The target is EthD, an ethyl tert-butyl ether degradation protein. Its binding site combines a largely helical surface with neighbouring loops and a few nonpolar strand residues.

The target sequence, which may be one domain of the protein: MPTLFCVYNLKKDANAEEYGAYLTKTKIPGIRGAPWCTDFKTWKIDKVLAPAVSEPEGDMPKESPYQYIAKLEVSDLGAMVSFLGTDAGKDFMKSWSVFLDPTSIFTMAHEV

The starting binder, a 90-residue minibinder: SKEVIYEAIKSFGEDLAVTLKNPKVDNEDKLFWAKMFVFLLIVGVNEIGLDKKRVNKMAEKLFDYFDSVIDPGNKDLKKQLRKLRKEYFS

Folding the sequences together gives this model.
Amino acid sequence: MPTLFCVYNLKKDANAEEYGAYLTKTKIPGIRGAPWCTDFKTWKIDKVLAPAVSEPEGDMPKESPYQYIAKLEVSDLGAMVSFLGTDAGKDFMKSWSVFLDPTSIFTMAHEV
Amino acid sequence: SKEVIYEAIKSFGEDLAVTLKNPKVDNEDKLFWAKMFVFLLIVGVNEIGLDKKRVNKMAEKLFDYFDSVIDPGNKDLKKQLRKLRKEYFS
């Protein structure tokens, strides 16, 4: 069963409070309600706990390069892809374009 | 059914073409959605088991359409879309 991870920022002009309300009231319940989703969790990154040896040029990172981490567990990839073709899926993708910076990283992973 | 999945990927590609035409969408956003389209093609064939020839026939038509709708003056986006196409079909 594939696990999808997304690390992302909001667009510079996006309202973080508006996104937080959208995330908690609409995005999370909407995705968790899908029959192809077995888990959906999102974390807002609060602070950097930096290992000193990995820092460029001797400086600790002052800010995380990403604001959010999401994990999505998918029981049926075909159903997820089919959802993206529905009106609801298209609205979800549109909302993503409104809030999320295009530098987002979207990966498929498995537990080892 | 697999027919619904083929139609969903096609629909995503058609919406991508609309996005590629839109001068209010910057190149980074356009390229992100193009990469998402390629991701759906790959997942469709490799993970879902869609027929590769059928998916690739659809993808060829859609990439031709993408190239036709991108502003000819937007040479960077056209180059990046052609690179993405080449990588997918290689």

The binder's first helix lies along the target's Val81, Ser82, Lys90 and Met93. Its second helix reaches from the target's Lys11 and Pro102, past Trp96 and Phe106, to Leu77. All structures and binding outcomes here are computed, not measured. Each variant is made from the best design so far, the incumbent, and compared with it.

## Asp71 to Ser

The binder's Asp71 sits in a loop and has no steady contact with the target. Does trading it for serine matter?

The modelled interface is essentially unchanged. Serine makes no steady contact either, so this charge seems dispensable. The starting design remains the incumbent.

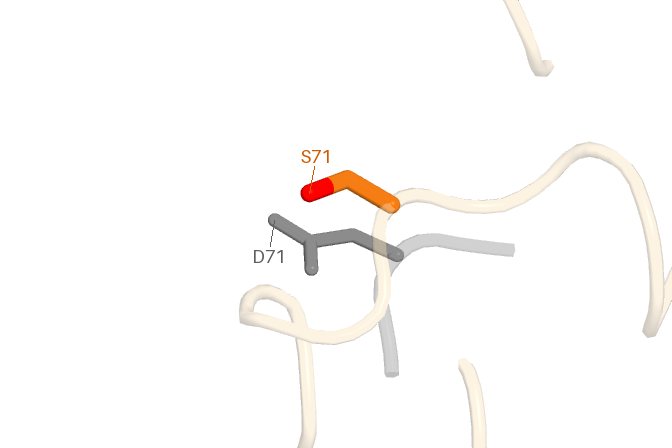
Asp71 to Ser, with the old side chain gray and the new one orange; target residues, blue in close-ups, are too distant to appear here. Here and below, any dashes link polar atoms that lie close in one sampled model; only those that persist from model to model count as bonds in the text.

## Ala34 to Met

Ala34 belongs to the binder's second helix but does not engage the target. What does a much longer methionine do there?

Predicted affinity stays about level, and the change is not kept. Contacts appear elsewhere, including binder Leu31 against target Pro102, but Met34 finds no partner on the target, which may be why its bulk counts for little.

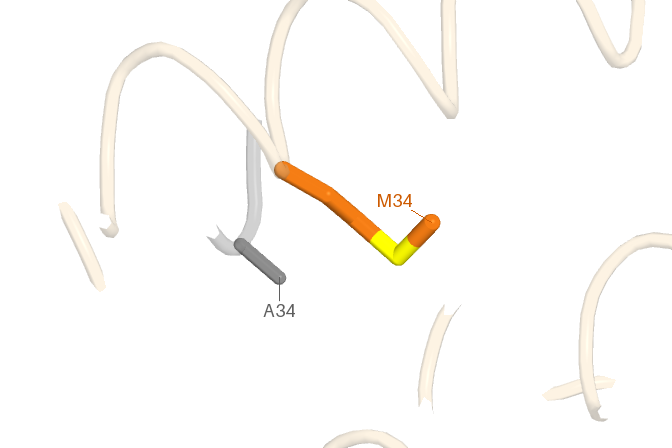
Ala34 to Met, with no target residue near enough to draw.

## Phe32 to Asp

On the same helix, Phe32 rests against the target's Trp96 and Pro102. What happens when it becomes aspartate?

The modelled interface deteriorates, so phenylalanine stays. Asp32 still meets Pro102 but loses Trp96, and binder Trp33 parts from target Ser97. A short, charged group is probably a poor substitute for an aromatic ring between these nonpolar surfaces.

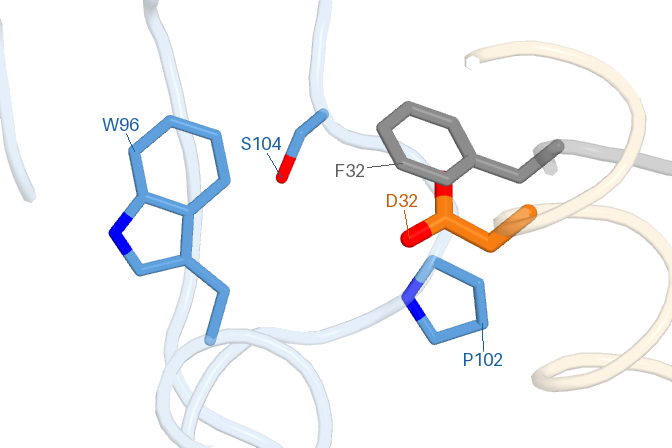
Phe32 to Asp, beside target Trp96, Pro102 and Ser104.

## Ala8 to Lys

Ala8, in the binder's first helix, tucks its methyl group against target Val81 and Ser82. How does a long, positively charged lysine fare in its place?

It is expected to reduce affinity and is set aside. Lys8 touches the target's Ser82 and Gly85 but not Val81, while binder Asp15 ends up near the like charge of target Asp87. The helices may approach too closely here to accommodate lysine comfortably.

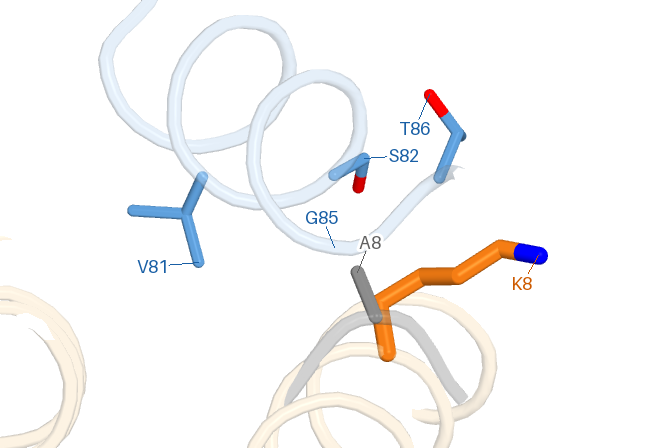
Ala8 to Lys, with target Val81, Ser82, Gly85 and Thr86.

## Val4 to Thr and Ala8 to Lys

A turn away from Ala8 and its contacts with target Val81 and Ser82, the binder's Val4 just grazes Ser82. What if Val4 to Thr accompanies Ala8 to Lys?

The modelled interface deteriorates sharply, and neither change is kept. Thr4 has no steady contact, Lys8 touches only Ser82, and binder Ser11 loses its hydrogen bond to target Lys90. Since lysine alone costs less, threonine appears to add to the damage, perhaps because it is more polar than valine.

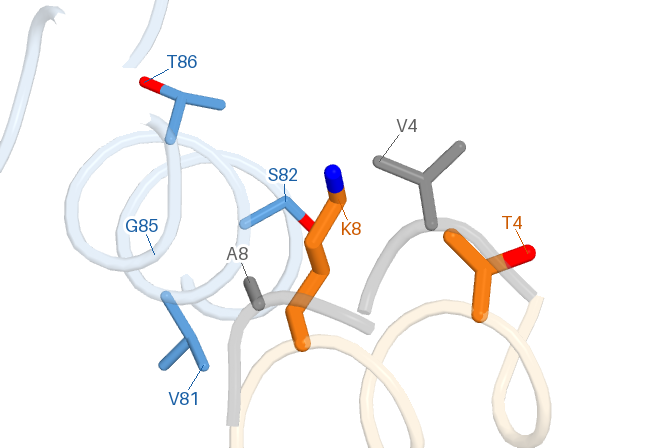
Val4 to Thr and Ala8 to Lys, near target Val81, Ser82, Gly85 and Thr86.

## Ala8 to Leu and Asp29 to His

Binder Ala8 lies against target Val81 and Ser82, while Asp29, in the binder's second helix, forms a salt bridge with target Lys11. What follows from making them leucine and histidine, respectively?

Expected affinity falls steeply, and the incumbent stands. The binder cannot be placed on the target with confidence, so there are no new contacts to interpret. Crowding at position 8 and loss of the salt bridge are both plausible causes, but this variant cannot separate them.

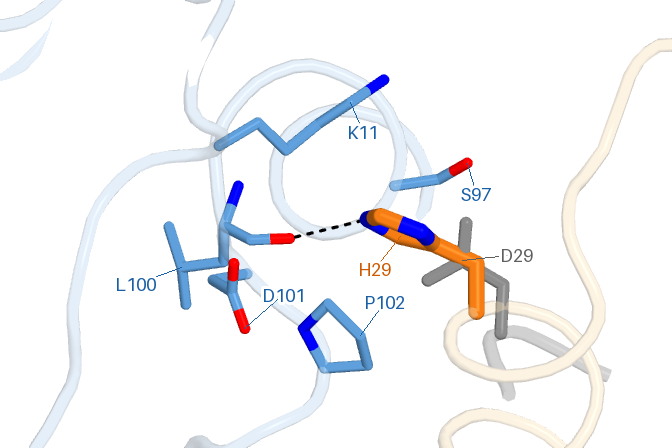
Asp29 to His, with target Lys11, Ser97, Leu100, Asp101 and Pro102.

## Ala8 to His

Suppose the binder's Ala8 alone changes, this time to histidine. How does a polar ring compare with a methyl group against target Val81 and Ser82?

The modelled interface deteriorates, and alanine is retained. His8 hydrogen-bonds to Ser82 and reaches the target's Gly85 and Thr86, yet, like lysine, it gives up Val81. Added contacts apparently do not make up for bulk in a close-fitting spot.

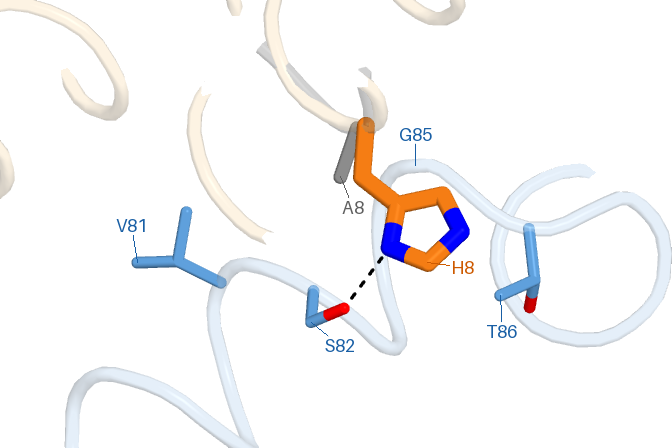
Ala8 to His, among target Val81, Ser82, Gly85 and Thr86.

## Phe12 to Thr

Phe12, on the binder's first helix, leans on target Met93. What comes of replacing its ring with a small, polar threonine?

The modelled interface improves, and this variant becomes the incumbent. Thr12 only brushes target Leu84. Elsewhere, binder Phe32 gains target Ser104, while binder Phe39 loses target Phe106. These contacts do not readily explain the gain, though a smaller residue may let the helices settle more easily.

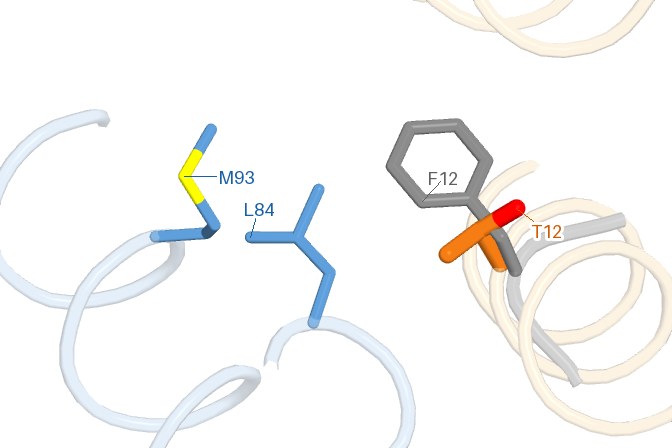
Phe12 to Thr, next to target Leu84 and Met93.

## Ala8 to Gly and Val18 to Lys

Changing binder Ala8 to glycine removes the methyl group facing target Val81 and Ser82. Val18, on the same helix but without steady target contact, becomes lysine alongside it. Where does that leave the design?

Together the changes are expected to reduce affinity, and both are dropped. Gly8 only skims the target's Val81, Ser82 and Gly85, and Lys18 finds no partner. Glycine may loosen both the packing and the helix, but lysine could share the blame.

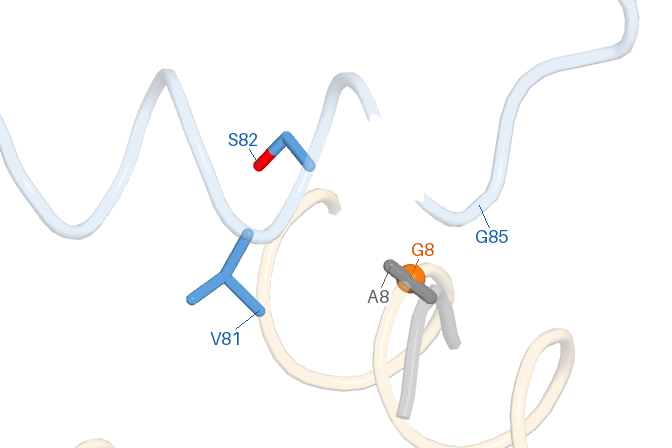
Ala8 to Gly, facing target Val81, Ser82 and Gly85.

## Asp29 to Ser

The binder's Asp29 still pairs with target Lys11. What is the effect of exchanging its charge for the hydroxyl of serine?

The modelled interface improves greatly, and Ser29 is carried forward. It hydrogen-bonds to Lys11 and to the backbone of target Ser97, nestling against that residue. Lys11 now forms a salt bridge with binder Asp26 and also touches binder Glu28. The small side chain probably allows a closer fit while a neighbour takes over the charge pairing.

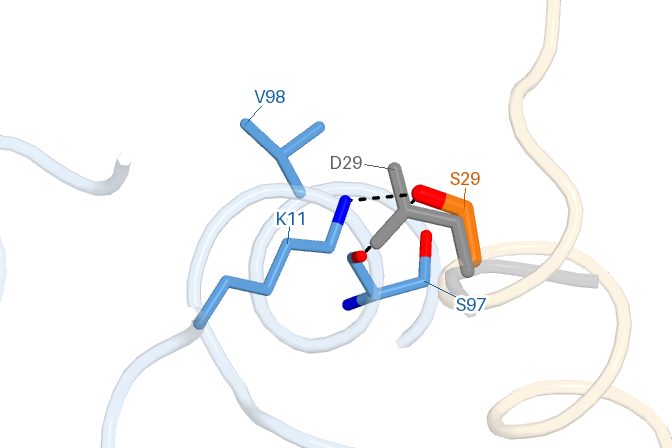
Asp29 to Ser, with the old binder laid onto the new pose, beside target Lys11, Ser97 and Val98.

## Val43 to Gln

Farther along the binder's second helix, Val43 makes only glancing contact with target Leu77 and Val81. How does the design respond to glutamine here?

Predicted affinity drops a long way, so valine stays. Gln43 reaches target Met108, but binder Thr12 loses target Met93, and binder Asp26 and Glu28 both let go of target Lys11. A polar amide in these greasy surroundings may unsettle the whole pose.

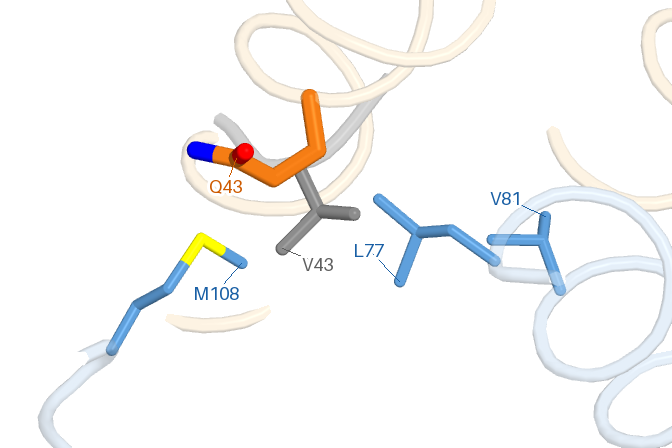
Val43 to Gln, with target Leu77, Val81 and Met108.

## Ser29 to Glu

Binder Ser29 hydrogen-bonds to the target's Lys11 and Ser97 backbone. What about glutamate, which brings back a negative charge on a longer arm?

The modelled interface deteriorates badly, and serine is kept. Glu29 forms a salt bridge with Lys11 and touches target Pro102, but the backbone bond is gone, as are the Lys11 contacts of binder Asp26 and Glu28. With both acids trailing serine, fit seems to matter more here than a direct salt bridge.

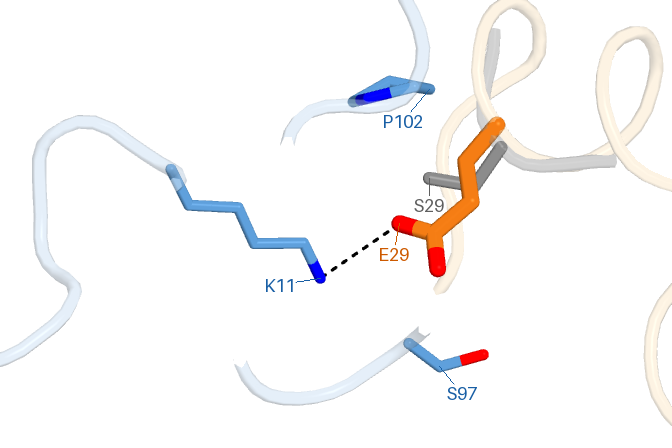
Ser29 to Glu, with the old binder overlaid on the new pose, near target Lys11, Ser97 and Pro102.

## Glu47 to Tyr

Glu47, late in the binder's second helix, lies against target Leu77 and Met108. Do these nonpolar neighbours distinguish it from tyrosine?

Expected affinity hardly moves, leaving the incumbent in place. Tyr47 keeps Met108 but loses Leu77, while binder Phe39 picks up target Leu4. The gain and loss may simply cancel.

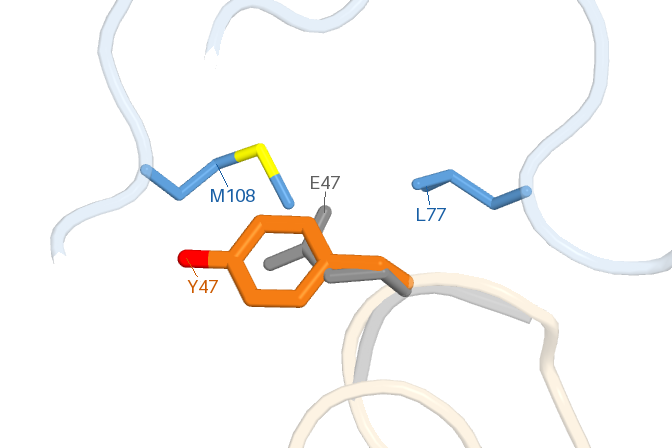
Glu47 to Tyr, beside target Leu77 and Met108.

## Val43 to Leu

Return to binder Val43 and its light touch on target Leu77 and Val81. What does the larger leucine bring?

The modelled interface holds steady, and valine remains. Leu43 makes faint contact with the target's Met80, Val81 and Met108. Set beside glutamine, this suggests that the position tolerates some extra size if the side chain stays nonpolar.

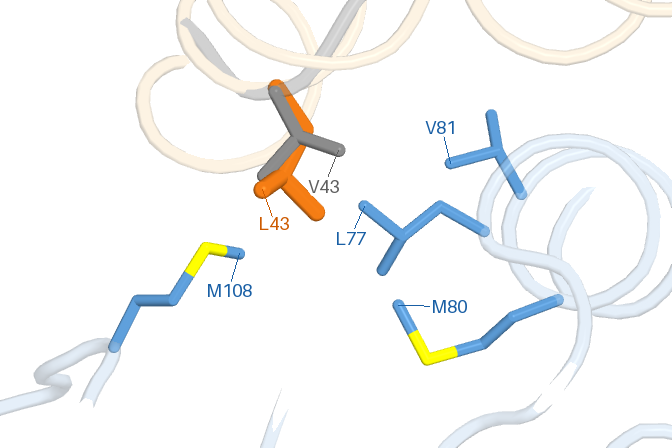
Val43 to Leu, among target Leu77, Met80, Val81 and Met108.

## Asp15 to Glu and Trp33 to Leu

On the binder's first helix, Asp15 forms a salt bridge with target Lys90. On its second, Trp33 touches target Met93 and Lys94 and hydrogen-bonds to Ser97. What happens when the aspartate lengthens to glutamate and the tryptophan shrinks to leucine?

The pair is expected to enhance affinity, and both changes enter the incumbent. Glu15 lies along both lysines, with its salt bridge now to Lys94. Leu33 fits against Met93, Lys94 and Ser97 without the hydrogen bond, and binder Leu40 regains target Leu84. Longer reach and more compact packing may each help, but neither change is tested alone.

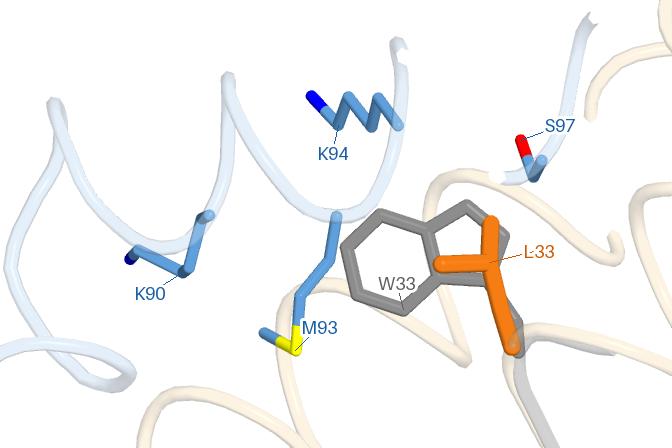
Trp33 to Leu, with target Lys90, Met93, Lys94 and Ser97.

## Ala8 to Ser

In this incumbent, binder Ala8 rests on target Ser82. What difference does serine, with just an added hydroxyl, make?

Very little changes in predicted affinity, so alanine stays. Ser8 keeps the contact and hydrogen-bonds to the target backbone at Val81, Ser82 and Gly85. It seems small enough to fit, though its bonds may only repay the cost of shedding water.

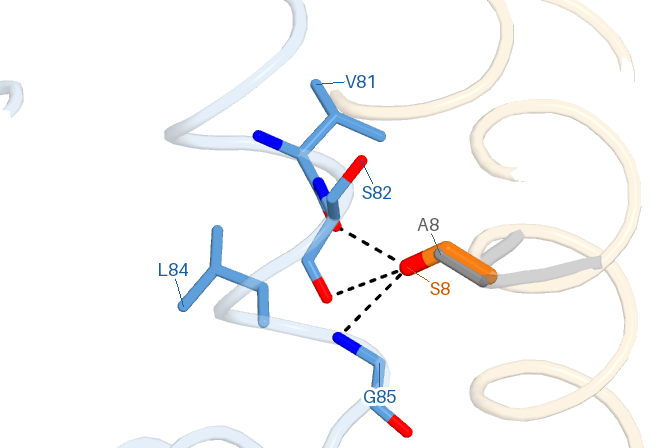
Ala8 to Ser, near target Val81, Ser82, Leu84 and Gly85.

## What the target wants

The best design overall carries Phe12 to Thr, Asp15 to Glu, Asp29 to Ser and Trp33 to Leu. Its interface is confidently modelled and greatly improved over the start.

Its sequence: SKEVIYEAIKSTGEELAVTLKNPKVDNESKLFLAKMFVFLLIVGVNEIGLDKKRVNKMAEKLFDYFDSVIDPGNKDLKKQLRKLRKEYFS

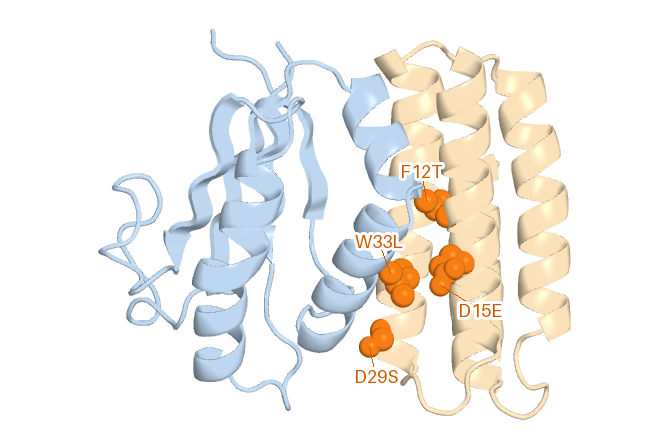
The final complex, with the target pale blue, the binder pale orange and the side chains that differ from the start as orange spheres.

The predictions most clearly favor a small hydrogen-bonding residue at binder position 29. Serine there reaches the target's Lys11 and Ser97 backbone and leaves the salt bridge to binder Asp26. They also favor a nonpolar face on the second helix, with phenylalanine at 32 against target Trp96 and Pro102, and valine or leucine at 43 near target Leu77 and Val81. Binder Met36, Phe39, Leu40 and Ile48 complete that face, although no variant tests them.

On the first helix, the predictions favor alanine or serine at position 8 and threonine over phenylalanine at 12. Glutamate at 15, beside target Lys90 and Lys94, is supported as a pair with leucine at 33. For predicted affinity, the things to avoid are bulk at 8, an acid at 29, aspartate at 32 and a polar amide at 43, even where the replacement offers a salt bridge or hydrogen bond of its own.